Reading a minibinder interface on a winged helix-turn-helix protein

An arginine on one of the target's helices marks this site, at the spot where aspartates, a leucine and a tryptophan of the starting binder converge. The target is a winged helix-turn-helix domain-containing protein from Hyphomicrobiales, possibly just one domain of it, and the binder is a helical protein of 67 residues. All structures and outcomes here come from computer prediction, with no laboratory measurement.

Target sequence: DNKKDRKIYSFGEWVLNVKLRRLTYGEDQEVKLTAGEFNLLAAFLRAPRQVLSREQLLSASRVHDEEVFDRSIDVLILRLRRKLERDPSKPTLIKTERGAGYVFDADVEVTYKGGRKV

Starting binder: MTKEERKAKLDKLLDEHEEAGDKFLNKMIKEDPKFAEIFRESNNWLDVLAEQGDEFVKRFEEFIKNQ

The two are predicted to dock like this:
């Protein structure tokens, strides 16, 4: 089986289904992400509690067929915070690490949908 | 305006004008190194925007109007 197709990230009440590129809060509240926002969030979830530089985040957030990606990573972080944070001006998930970049400050659980039980 | 009134107005502008708002912020970051530094180093970016004063809000509104 290809586990990548079934990877699920869980953090707090949030669930990111990687195959479906679908972010939900609780059981059924979907929050739409742009391709860049999804890529950025996925990069954070692959490396929780690790400081990622702006260069690393910019590289991770790129959409291959986008003609010009001239958005500052900081504006993309702003948009992601507005979708994930209860109060985007007082973030608890996506935190600025001064002089270094950003860190995803949460416990992240990885599961695989449809895994076989013996 | 008070700082809290600017915050509320900026919050609304960012919500109602996603694409234009992003363009304005990217422009400010590119053209104003002092703004860029403050914005990049703060967790509380809405406070940062509100601290720029009434002139910043006016410029934001004008930019959106011309899009």

Every swap is in the binder. Each mutant is made from, and compared with, the working design, the best one so far.

Problem: Asn44, in a binder loop, only grazes the target's Ser89. What does Asn44→Ser do?

Solution: Predicted affinity stays about the same, so the working design stands. Serine hydrogen-bonds to the Ser89 backbone, and a small polar residue seems tolerated here.

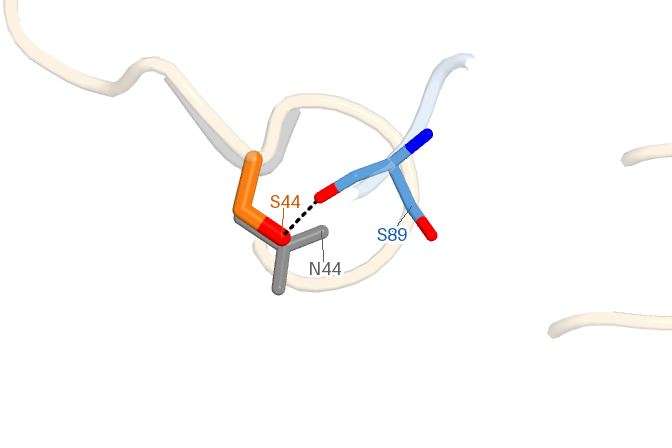
Asn44→Ser beside Ser89, with the old side chain gray, the new one orange and target residues blue. Here and below, any dashes link polar atoms that lie close in one sampled model; the description keeps to bonds found in a majority of the models.

Problem: Phe39, on the binder's third helix, rests against the target's Asp74 and Leu78. How does Phe39→Asn fare?

Solution: The mutant is expected to be a weaker binder. The model cannot place it with confidence, but a small amide probably covers Leu78 less well than a ring.

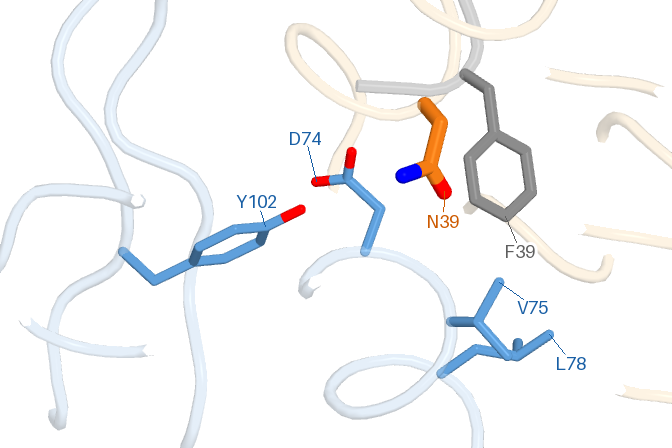
Phe39→Asn with target Asp74, Val75, Leu78 and Tyr102.

Problem: Leu14, in the first helix, lies against the target's Arg82 while its backbone hydrogen-bonds to Arg79. What follows from Leu14→Gly?

Solution: Predicted affinity decreases, and no reliable pose emerges. Glycine has no side chain to pack and may also loosen the helix.

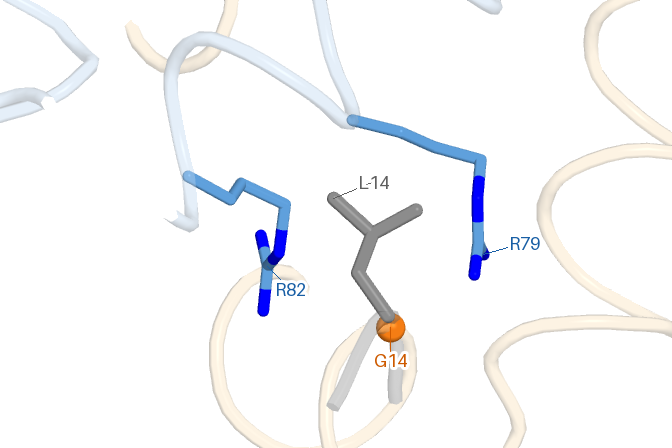
Leu14→Gly with target Arg79 and Arg82.

Problem: Glu18, in the second helix, leans on the target's Arg79 near the like-charged Glu37, and Phe39 covers Asp74 and Leu78. What about Glu18→Asp with Phe39→Gln?

Solution: By the model, this mutant is far less likely to bind. Its placement is uncertain, and the two swaps cannot be separated here.

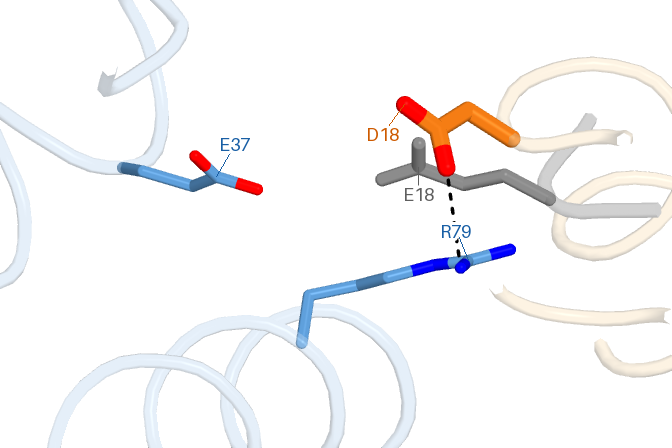
Glu18→Asp with target Glu37 and Arg79.

Problem: Glu18→Gln removes the charge near the target's Glu37 from a side chain that packs on Arg79. Does it matter?

Solution: Predicted affinity is essentially unchanged, and Glu18 stays. Glutamine keeps the packing and backbone hydrogen bond with Arg79, suggesting that the charge is dispensable.

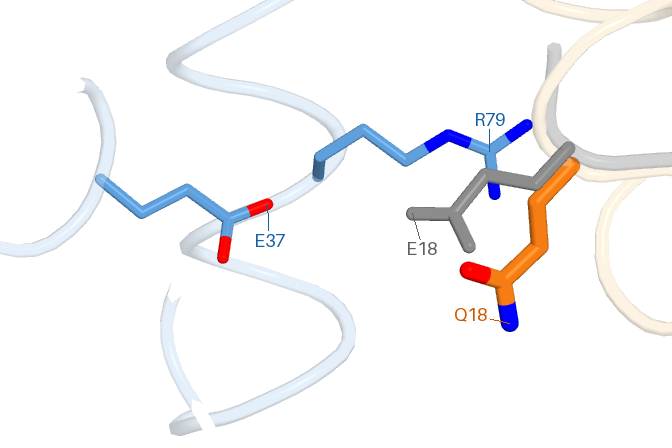
Glu18→Gln with target Glu37 and Arg79.

Problem: Asp22 forms salt bridges with the target's Arg71 and Arg79 and touches Val75. Binder Arg40 pairs with Asp74 and lies against the like-charged Arg54. What comes of Asp22→Val with Arg40→Tyr?

Solution: A much weaker binder is expected, with no trustworthy pose. Both swaps remove charge pairing, so either could be responsible.

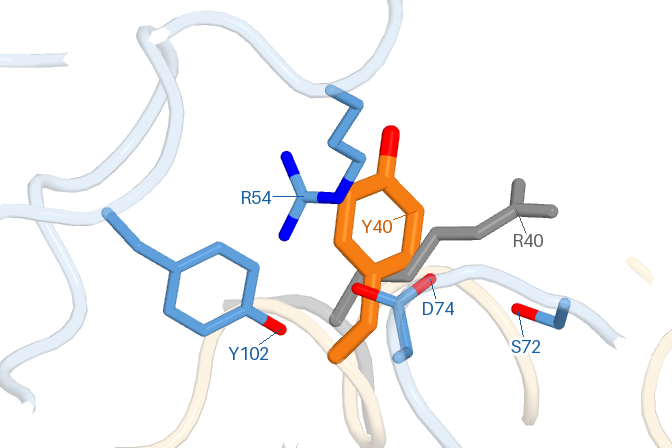
Arg40→Tyr laid onto the earlier design's pose, with target Arg54, Ser72, Asp74 and Tyr102.

Problem: Loop residue Asn43 hydrogen-bonds to the target's Arg81 and Thr96 and touches Pro91, while Leu46, in the fourth helix, skims Ser89. What do Asn43→Asp and Leu46→Pro do together?

Solution: Predicted affinity increases greatly, and this becomes the working design. Asp43 makes a salt bridge with Arg81 while keeping Thr96 and Pro91, and Pro46 settles against Ser89. Binder Leu25 also reaches Val75, though Asp22 loses Arg71. Charge pairing and a stiffer helix start may both help, but neither swap is tested alone.

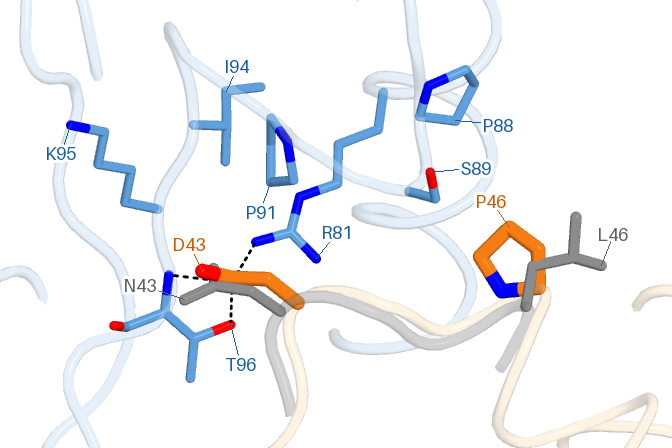
Asn43→Asp and Leu46→Pro with target residues including Arg81, Ser89, Pro91 and Thr96.

Problem: Glu41, in the third helix, packs on the target's Arg98 and hydrogen-bonds to the Gly99 backbone. How does Glu41→Arg compare?

Solution: The model makes binding less likely. Arginine still touches Arg98 but loses the Gly99 bond, and the neighboring positive charges probably repel.

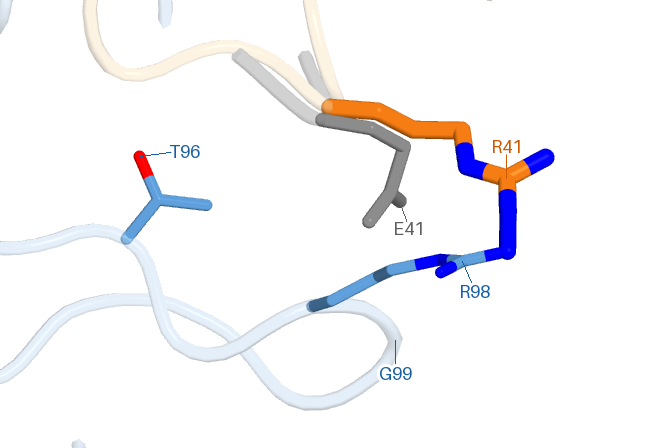
Glu41→Arg with target Thr96, Arg98 and Gly99.

Problem: Phe39 still covers the target's Asp74 and Leu78. What does Phe39→Gln do alone?

Solution: Predicted affinity decreases sharply. Glutamine scarcely reaches Asp74 and Tyr102, and binder Arg40 loses its salt bridge to Asp74. As with asparagine, an amide seems a poor substitute for the ring's nonpolar bulk.

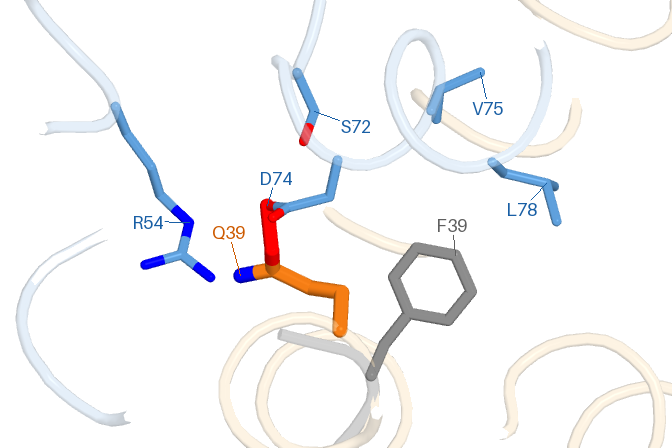
Phe39→Gln with target residues including Asp74, Val75 and Leu78.

Problem: Glu18 lies on the target's Arg79, and Glu41 meets Arg98 and Gly99. What is the effect of Glu18→Asp with Glu41→Val?

Solution: This mutant is expected to bind more weakly. Asp18 gains a salt bridge to Arg79 but stops packing on it, while Val41 touches Arg98 without the hydrogen bonds. Either loss might outweigh the new bridge.

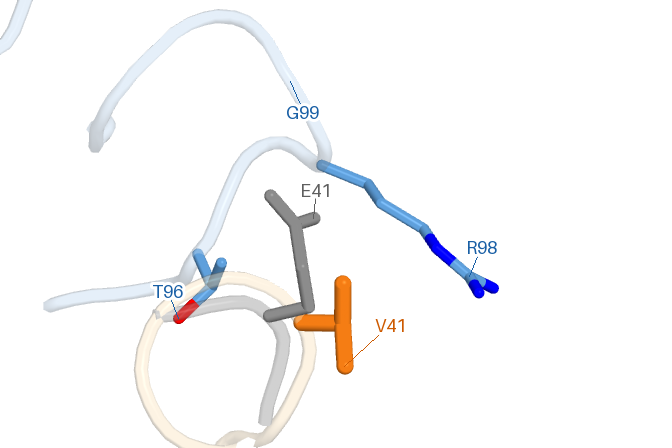
Glu41→Val with target Thr96, Arg98 and Gly99.

Problem: Ile38, in the third helix, has no lasting contact with the target. What does Ile38→Arg change?

Solution: A stronger binder is expected, and the swap joins the working design. Arg38 makes no lasting contact either, though its neighbor Phe39 now reaches the target's Val75. The effect may be indirect, as the contacts do not clearly explain it.

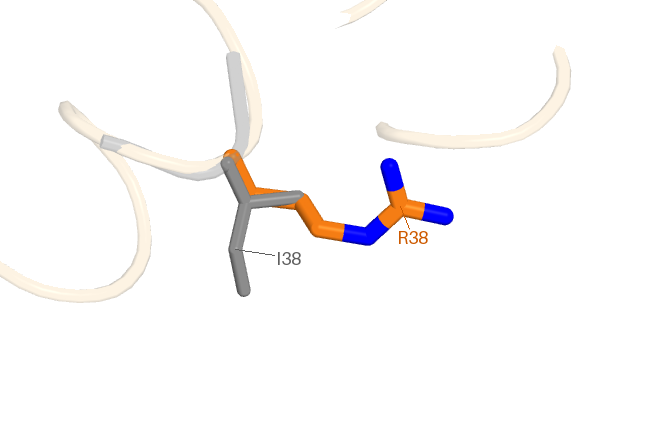
Ile38→Arg, with no target residue close enough to draw.

Problem: Glu41 now forms a salt bridge with the target's Arg54, besides meeting Arg98 and Gly99. What happens with Glu41→Lys?

Solution: Predicted affinity decreases. Lysine only brushes Thr96 and Arg98, and Phe39 slips off Val75. Like arginine, it is probably ill suited to this positive corner.

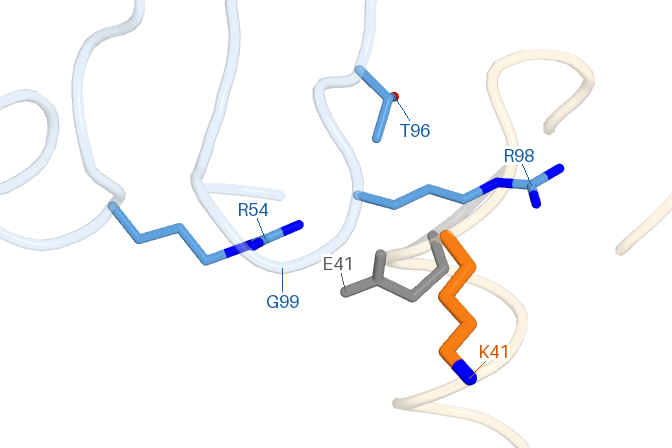
Glu41→Lys with target Arg54, Thr96, Arg98 and Gly99.

Problem: Trp45, in the fourth helix, lies against the target's Leu78, Arg82 and Pro88. How does Trp45→Phe turn out?

Solution: The mutant is more likely to bind, by the model, and becomes the working design. Phe45 packs on Ile77, Leu78 and Tyr102, and the backbones of binder Ser42 and Asp43 bond to Thr96 and Arg81. The smaller ring apparently fits this nonpolar patch better, although Phe39 and Arg40 shed some contacts.

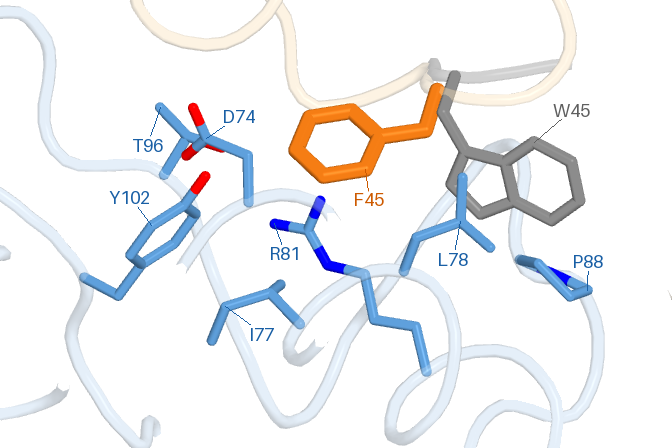
Trp45→Phe with target residues including Ile77, Leu78, Pro88 and Tyr102.

Problem: Asn26, in the second helix, touches the target's Arg71 and Val75 and hydrogen-bonds to the Ser72 backbone. What about Asn26→Tyr?

Solution: Expected binding weakens. Tyrosine spreads along the target's loop from Phe69 to Ser72, but the hydrogen bond disappears, as does binder Lys30's salt bridge to Asp70. Broader packing seems not to repay those polar contacts.

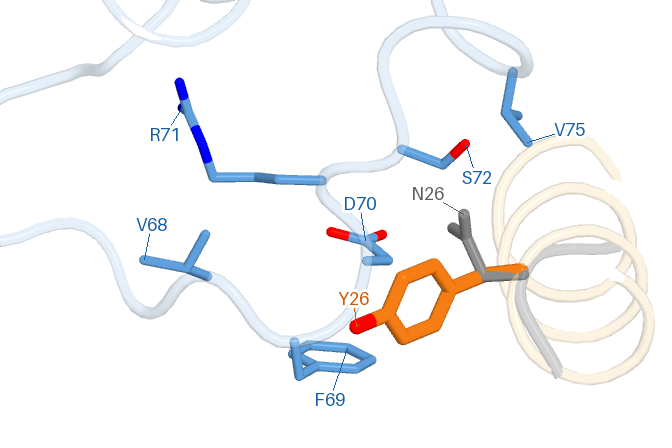
Asn26→Tyr with target residues including Phe69, Asp70, Arg71 and Ser72.

Problem: Asp11, in the first helix, pairs with the target's Arg82, while Asp22 pairs with Arg79 and touches Val75. What results from Asp11→Gln with Asp22→Glu?

Solution: Predicted affinity decreases steeply. Gln11 trades the salt bridge for a hydrogen bond, and Glu22 adds a bridge to Arg71, but binder Leu14 and Glu18 stop packing on Arg79. That disturbance may be the cost, though it cannot be pinned on either swap.

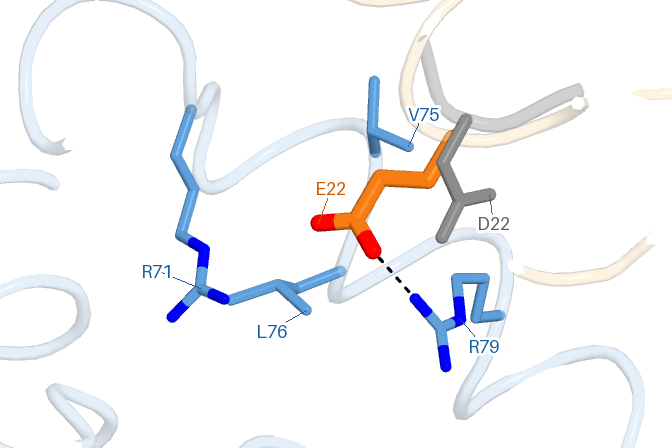
Asp22→Glu with target Arg71, Val75, Leu76 and Arg79.

Problem: Asn44 now packs against the target's Ser89. How does Asn44→Glu fare?

Solution: The model finds binding much less likely. Glutamate hardly touches Ser89, and a longer acid may sit badly next to the binder's own Asp43. The contacts alone do not account for so large a drop.

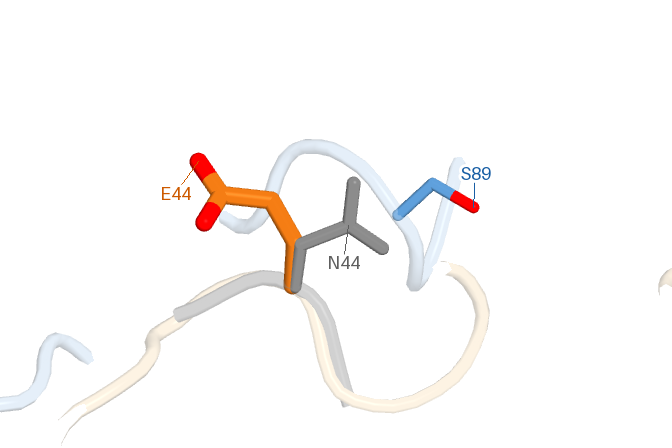
Asn44→Glu beside target Ser89.

Problem: Asp11 holds the target's Arg82 through side chain and backbone, and Glu18 lies on Arg79. What do Asp11→Glu and Glu18→Met do?

Solution: The mutant is expected to be a far weaker binder. Glu11 keeps the salt bridge but not the backbone bond, Met18 keeps its Arg79 contacts, and binder Leu14 leaves Arg82. These modest shifts leave the outcome largely unexplained.

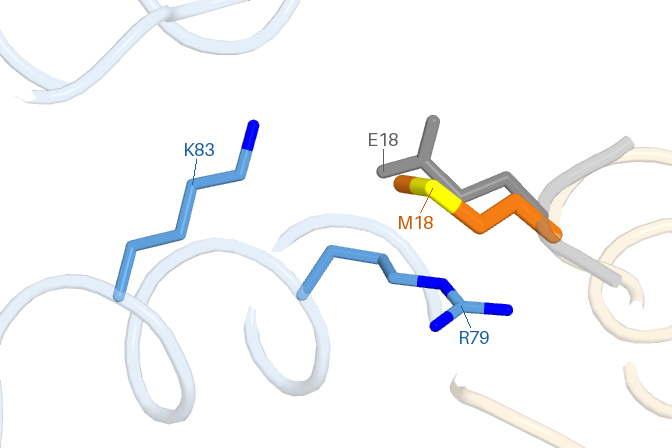
Glu18→Met with target Arg79 and Lys83.

Problem: What does Asp11→Glu do by itself, at that same contact with the target's Arg82?

Solution: Predicted affinity holds about steady, and Asp11 stays. The backbone bond survives without the salt bridge, so that bridge seems inessential. The previous loss therefore points to Met18 or to the combination.

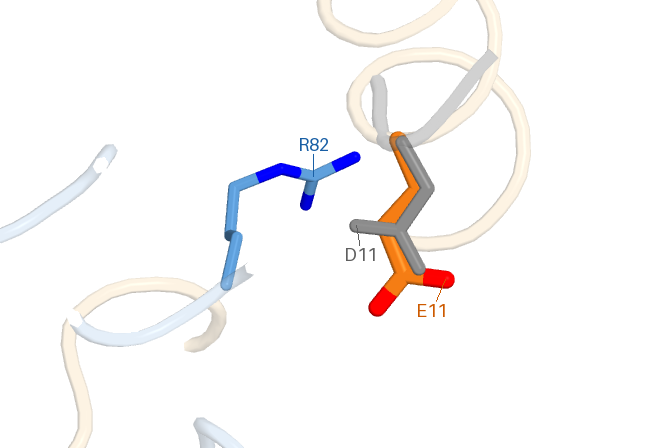
Asp11→Glu beside target Arg82.

Problem: Asn44 rests on the target's Ser89. What does Asn44→Leu bring?

Solution: Predicted affinity decreases greatly. Leucine lands on Asp74 instead, binder Asp43 loses Pro91 and its backbone bond to Arg81, and Lys30 loses Asp70. The binder appears to shift, consistent with this loop preferring a small, neutral, polar residue.

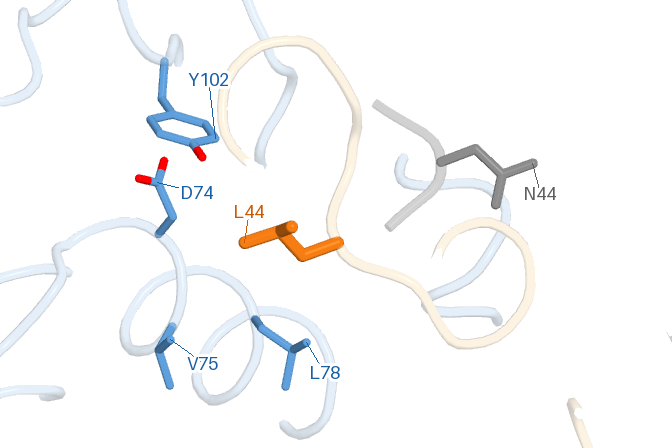
Asn44→Leu, with the old binder laid onto the new pose, near target Asp74, Val75, Leu78 and Tyr102.

The best design overall carries Ile38→Arg, Asn43→Asp, Trp45→Phe and Leu46→Pro. It is expected to be a much stronger binder than the start, and its interface is modelled with confidence.

Final binder: MTKEERKAKLDKLLDEHEEAGDKFLNKMIKEDPKFAERFRESDNFPDVLAEQGDEFVKRFEEFIKNQ

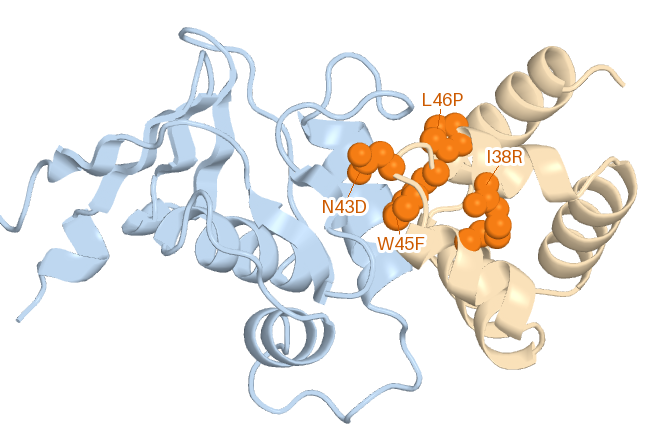
The whole final complex, target pale blue and binder pale orange, with changed side chains as orange spheres.

The predictions favor a binder that surrounds the target's arginines with acids and packing while covering its nonpolar patch with rings. Binder Asp11, Asp15 and Asp22 pair with Arg82 and Arg79, supported by Leu14 and by glutamate or glutamine at 18. Phenylalanine is favored at 39, against the target's Asp74, and at 45, against Ile77, Leu78 and Tyr102. Asp43, facing Arg81 and Thr96, is favored together with Pro46, and Arg38 helps without steady contact. Position 44 suits asparagine or serine, position 26 asparagine, and position 41 glutamate, although its contacts are not steady in the final model.

The predictions disfavor glycine at 14, tyrosine at 26, amides at 39, positive charge at 41, and glutamate or leucine at 44. They also caution against judging a swap by a new salt bridge alone, since what its neighbors lose may matter more.